The target is PhnH from Betaproteobacteria, a protein of the C-P lyase system that bacteria use to break down phosphonates. Its site combines a largely hydrophobic helical face with loops that carry several charged and polar residues.

Target sequence: MNNHLNTTLQPTLPTTLLSIWQADTQQRAFRKIMNAFARPGVIETLESEALLLTLATLLDGATTFADFDGILSEHDMARLEVATATAEQARFVLTHGEAAPAFTPSLGTLESPDMGATILLKIQAIGSGHRLKLTGPGVDGACEVAVNGLHPAWITAHQSWNSAFPLGVDFLLVAEHQVMALPRTTRIEGIK

The starting design is an 84-residue minibinder: MKLLVYFNLYDTTGDRPELWAMFRGVGLETTEDELADLAREFGENIIASSPDSDLATVMMIIRDMDAPDPDATTVRFVPVVKRR

Backbone model:
Amino acid sequence: MNNHLNTTLQPTLPTTLLSIWQADTQQRAFRKIMNAFARPGVIETLESEALLLTLATLLDGATTFADFDGILSEHDMARLEVATATAEQARFVLTHGEAAPAFTPSLGTLESPDMGATILLKIQAIGSGHRLKLTGPGVDGACEVAVNGLHPAWITAHQSWNSAFPLGVDFLLVAEHQVMALPRTTRIEGIK
Amino acid sequence: MKLLVYFNLYDTTGDRPELWAMFRGVGLETTEDELADLAREFGENIIASSPDSDLATVMMIIRDMDAPDPDATTVRFVPVVKRR
Repeated sequence: MNNHLNTTLQPTLPTTLLSIWQADTQQRAFRKIMNAFARPGVIETLESEALLLTLATLLDGATTFADFDGILSEHDMARLEVATATAEQARFVLTHGEAAPAFTPSLGTLESPDMGATILLKIQAIGSGHRLKLTGPGVDGACEVAVNGLHPAWITAHQSWNSAFPLGVDFLLVAEHQVMALPRTTRIEGIK
Repeated sequence: MKLLVYFNLYDTTGDRPELWAMFRGVGLETTEDELADLAREFGENIIASSPDSDLATVMMIIRDMDAPDPDATTVRFVPVVKRR
């Protein structure tokens, strides 16, 4: 056994697995993800890979989760310790944003609209690609943002699933170390 | 203390609350007062960008994951006022 494994503290520790599971890392990610939902279209950069850190921050054993496309490894799924459900019933759904929607999520109820799903869309990049114009709560006037790897049917689905407010779903886009939210209250237009 | 939290943001400027946004998370190694500070920050950020809204309330739905009854919840309201 050798004590040299921890003789130095690096100014930044880029290892994703160790830092992702630490409480202080998750608390800082929680704040950034929360702020993304408050300001649709604003890109937040997380300290580690956004997909797994977001899931580790937001999920627990009392939360139902569906990995619709099997994006996570068995190791990561086991580490999350989450209750699984179908994509139609889960509170959180992970899927590829570049594929068209292939399920109908839970939209919640009038008594409990917070039971509507949060859909994590894994995309290739935020800040480049196809341009979107956003309006609605948390947006000062309008906001333009570019996304790469988001199938346009997700924009149509967002409109359709959120057409009877307060029922609906919220989207969270994840790419590399970044997140950006499209809550159910956001109006989304593609820009030519 | 491990807390499961929902933040439901309501615009309360008018006569009826209107649900604007929802956020769900798990607060690891935190307190209810620290979560209330985060909820206030959440509400303040969205009100600042919403010119027709002066008053909001964040409804915090809190579940203590270490409590004897894991299904028991507490509801706390955090009022938010647009600053001058």

The binder meets the site mainly through its strands and first helix. Each candidate carries one mutation and is compared with the template, meaning the best design so far. All structures and binding effects here are computed rather than measured, so they may be mistaken.

Would F to M at position 23 make a stronger or a weaker candidate for binding the target?

Result: Weaker, the prediction suggests, so the template stays. The binder's F23, on the second strand, nestles against the target's F30, I33, M34 and F37. With methionine there is no reliable bound structure to inspect, but a flexible chain plausibly fills this hydrophobic patch less well than a broad ring.

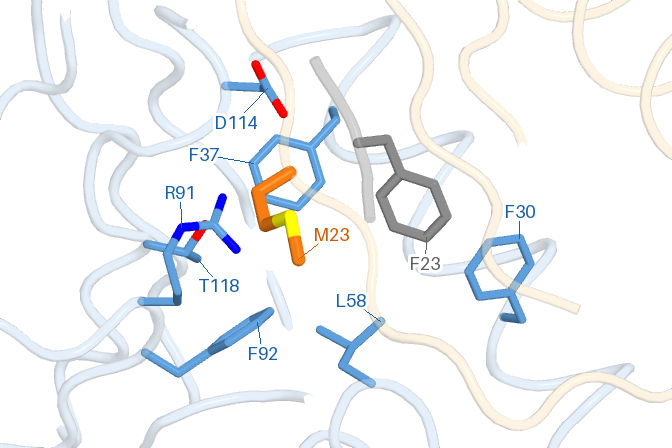
F to M at position 23, with the old side chain in gray, the new one in orange, and target residues including F30, F37 and L58 in blue. Dashes in these pictures mark polar contacts in a single prediction; the discussion ignores those that don't recur across predictions.

Is binding impaired by F to M at position 42?

Result: Yes, predicted binding is badly impaired, and the mutation is dropped. F42 projects from the binder's first helix onto the target's M34, F37 and A38. The methionine candidate cannot be placed with confidence, so its contacts are unknown, though the outcome suggests that being hydrophobic is not enough here.

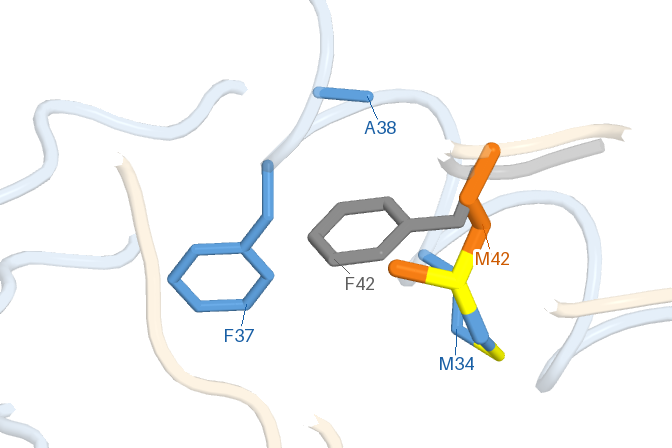
F to M at position 42, beside target residues M34, F37 and A38.

Does F to S at position 42 weaken or strengthen the binder's association with the target?

Result: It greatly weakens the modelled association, and F42 stays. Again, how the candidate would sit is uncertain. Serine is small and polar, and probably leaves bare much of the target surface that the ring covers at M34, F37 and A38.

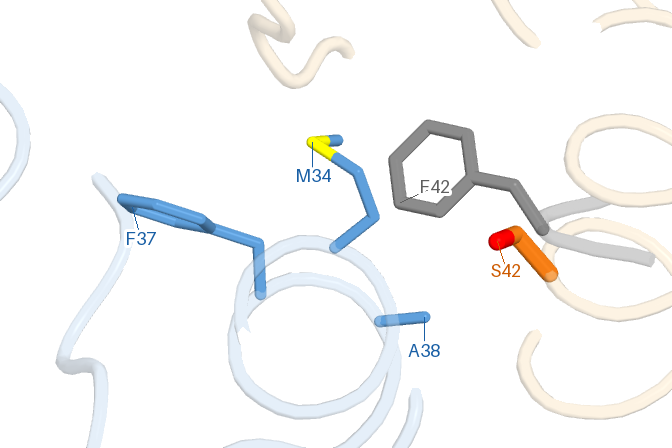
F to S at position 42, with the target's M34, F37 and A38.

Is binding enhanced by V to G at position 26?

Result: Yes, predicted binding is greatly enhanced, and this candidate becomes the template. In a binder loop, V26 rests against the target's L58, L59 and D60. Glycine only grazes the target's F30, T57, L58 and D60, but the backbone of its binder neighbor G27 gains a hydrogen bond to D60. Having no side chain, glycine may let the loop bend or approach in a way that valine prevents.

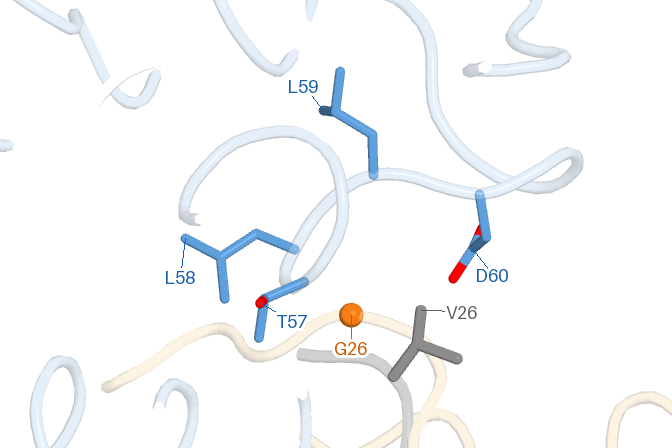
V to G at position 26, near target residues T57, L58, L59 and D60.

Would you keep F to Q at position 42 or drop it?

Result: Drop it; binding is expected to suffer heavily. Glutamine still reaches the target's M34 and adds a hydrogen bond to N35, but gives up the ring's contacts with F37 and A38. Other contacts shift in both directions: the binder's F23 gains the target's L58, for example, while the binder's L28 loses the target's Q27. The new hydrogen bond seems a poor trade for hydrophobic packing.

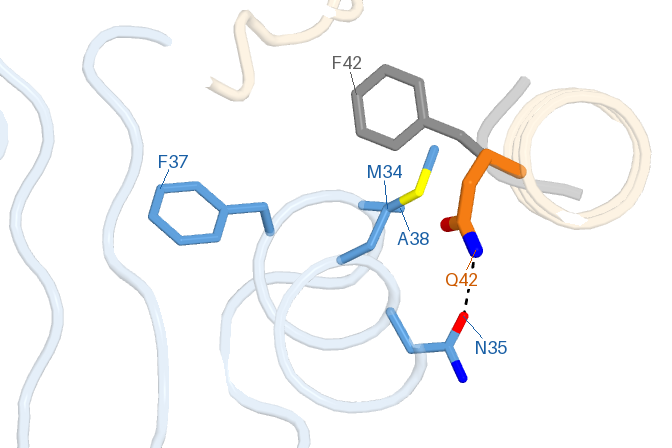
F to Q at position 42, among target residues M34, N35, F37 and A38.

Would Y to L at position 6 give a stronger or a weaker binder?

Result: Stronger, by prediction, and L6 joins the template. On the binder's first strand, tyrosine and leucine both lie against the target's D114, while elsewhere the binder's R24 loses touch with the target's F92. These contacts do not explain the gain.

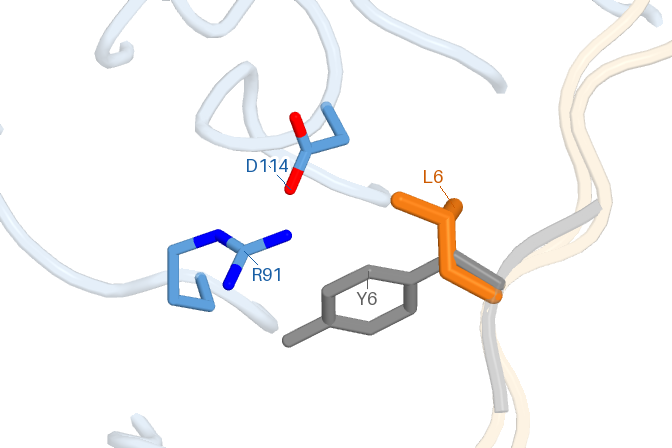
Y to L at position 6, beside the target's R91 and D114.

Does binding suffer with F to Y at position 42?

Result: No, computed binding is about the same, and the template keeps F42. Tyrosine holds on to the target's M34 and A38, though not F37. The binder's S49 gains a hydrogen bond to the target backbone at V139, and the binder's V5 parts from the target's F30. Since methionine, serine and glutamine all fare far worse, the aromatic ring appears to be what matters.

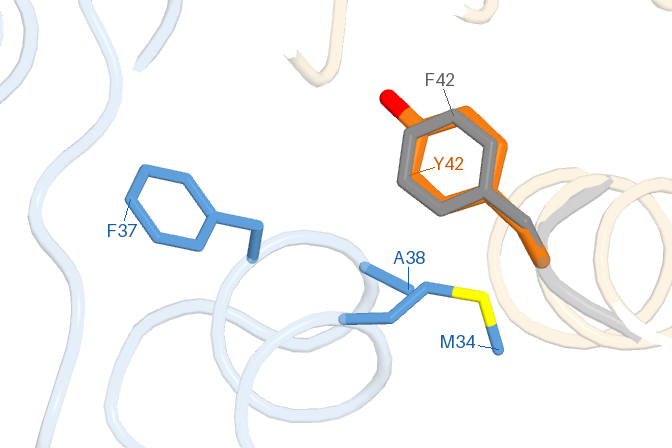
F to Y at position 42, shown with target residues M34, F37 and A38.

Does E to Q at position 41 weaken or strengthen the association?

Result: It sharply weakens the predicted association, so E41 is retained. From the binder's first helix, E41 forms a salt bridge with the target's R31, hydrogen bonds to N35, and leans on R31 and M34. Glutamine makes only glancing contact with R31 and M34, and the binder's V5 loses the target's F30. The two side chains are nearly the same size, which points to the negative charge as the important feature.

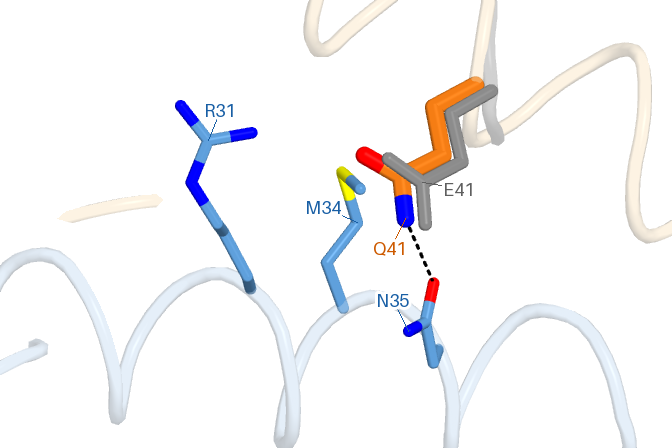
E to Q at position 41, with the target's R31, M34 and N35.

Is binding to the target enhanced by N to Q at position 45?

Result: No, it is essentially unaltered in the prediction, and N45 stays. This residue of the binder's first helix hydrogen bonds to the target's N35 and lies alongside R39. Glutamine does both and adds packing against N35 and A38. Either amide seems able to do the job, and the extra contact brings no clear benefit.

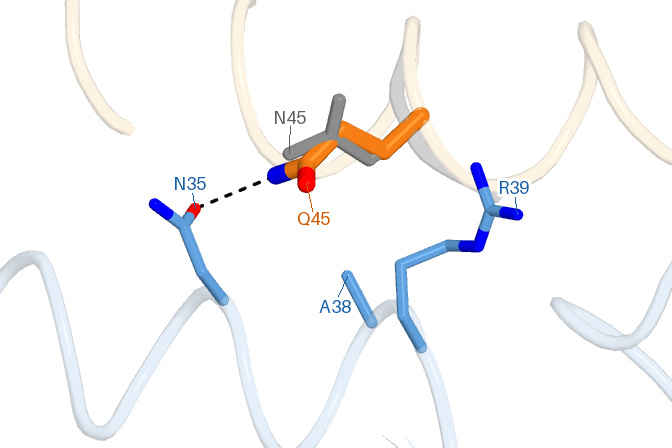
N to Q at position 45, near target residues N35, A38 and R39.

Is E to R at position 41 a mutation to keep or to drop?

Result: Drop it; modelled binding falls a long way. Glutamate's salt bridge to the target's R31 and hydrogen bond to N35 disappear, and arginine finds no lasting partner. The binder's S49 gains a hydrogen bond to the target backbone at V139, without making up the loss. Arginine is probably repelled by R31 and, like glutamine, lacks the negative charge this position appears to need.

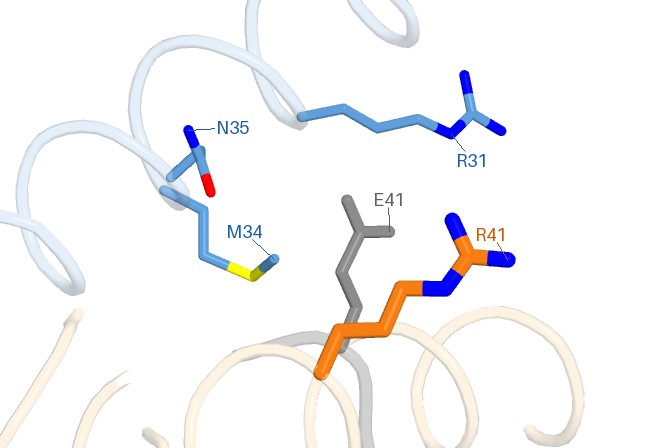
E to R at position 41, beside target residues R31, M34 and N35.

Would E to P at position 34 make the candidate stronger or weaker?

Result: Weaker in predicted binding, so the template is unchanged. Neither the binder's E34 nor the proline makes a persistent contact with the target, so the contacts offer no explanation. The position is in the first helix, where proline's rigid ring and missing backbone NH could disturb the local shape.

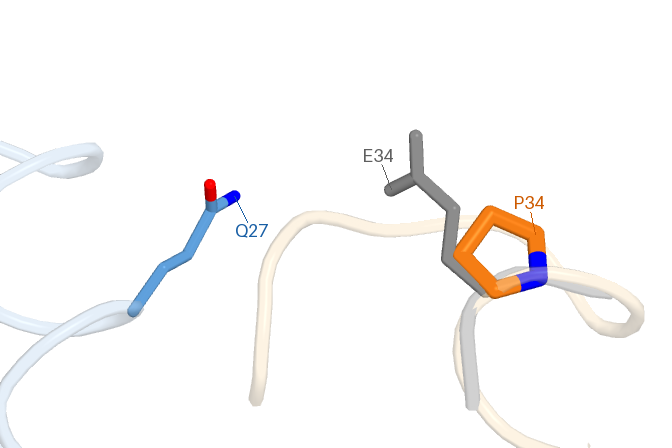
E to P at binder position 34, shown with the target's Q27.

Is binding impaired by L to N at position 6?

Result: No, it is predicted to be preserved, and the template keeps L6. Where leucine sits against the target's D114, asparagine just brushes it, and the binder's N45 gains a hydrogen bond to the target's R39. Because a polar residue does about as well, leucine's advantage over tyrosine may come from its smaller size more than its hydrophobicity.

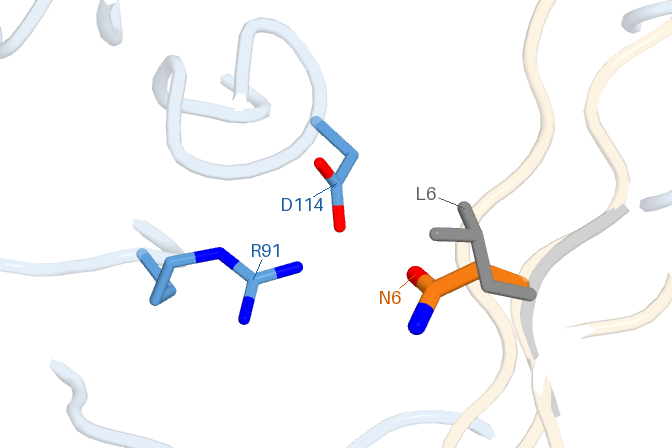
L to N at position 6, near target residues R91 and D114.

Does W to I at position 20 loosen or tighten the binder's hold on the target?

Result: It tightens the predicted hold, and I20 is carried forward. On the binder's second strand, tryptophan presses against the target's P137, whereas isoleucine only skims P137, F165 and T185. The binder's N45 also gains a hydrogen bond to the target's R39, but that bond appears in the previous candidate without an overall gain. A smaller side chain may fit more easily beside these loops, although the contacts leave the reason open.

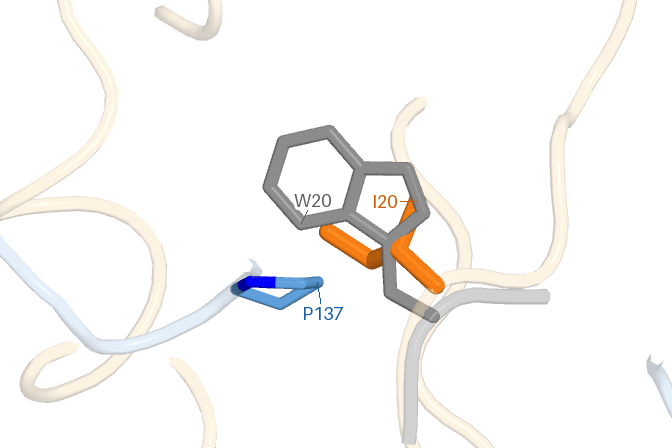
W to I at position 20, beside the target's P137.

Does L to R at position 4 enhance binding?

Result: Yes, computed binding improves, and R4 enters the template. Leucine, on the binder's first strand, scarcely reaches the target's D60 and A62. Arginine forms a salt bridge with D60, rests against A62, and hydrogen bonds to the A62 backbone and to T63. The binder's R24 also regains the target's F92 and hydrogen bonds to the target backbone at R91 and D114. A long, positive side chain seems well matched to this acidic, polar loop.

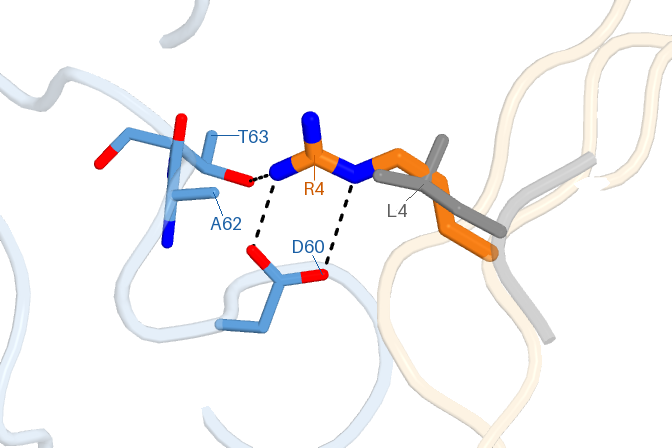
L to R at position 4, with target residues D60, A62 and T63.

Would you keep or drop F to V at position 23?

Result: Drop it; predicted binding suffers severely. Valine keeps the target's M34 and F37 but no longer reaches F30 or I33. The binder's M22 picks up the target's D114, while the binder's L28 and I46 lose the target's Q27 and G138, respectively. Together with the methionine result, this suggests that the patch needs the size and shape of a ring.

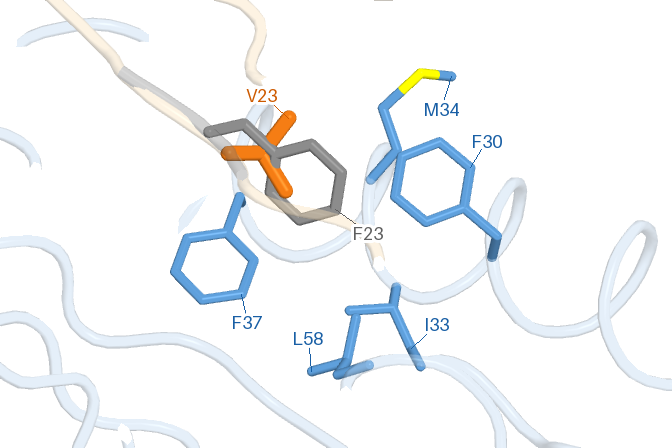
F to V at position 23, among target residues F30, I33, M34, F37 and L58.

The best design overall combines L to R at position 4, Y to L at position 6, W to I at position 20 and V to G at position 26. It is predicted to bind far better than the start, with a confidently modelled interface.

Final sequence: MKLRVLFNLYDTTGDRPELIAMFRGGGLETTEDELADLAREFGENIIASSPDSDLATVMMIIRDMDAPDPDATTVRFVPVVKRR

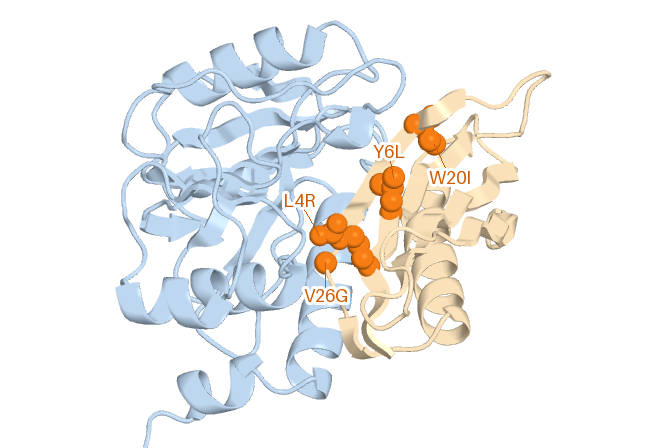
The whole final complex, with the target in pale blue, the binder in pale orange, and the side chains that differ from the start as orange spheres.

For this target, the predictions favor a binder built around two aromatic rings. Phenylalanine at position 23 covers the target's F30, I33, M34 and F37, and phenylalanine or tyrosine at 42 covers the surface around the target's M34 and A38. Around that core they favor complementary charges, with glutamate at 41 facing the target's R31 and arginine at 4 facing its D60. Either asparagine or glutamine at 45 can bond to the target's N35.

Elsewhere the predictions favor less bulk: glycine at 26, where the loop backbone meets the target's L58 and D60, isoleucine over tryptophan at 20, and leucine or asparagine at 6. They argue against replacing either ring with a non-aromatic side chain, neutralizing or reversing the charge at 41, and putting proline into the binder's helix at 34.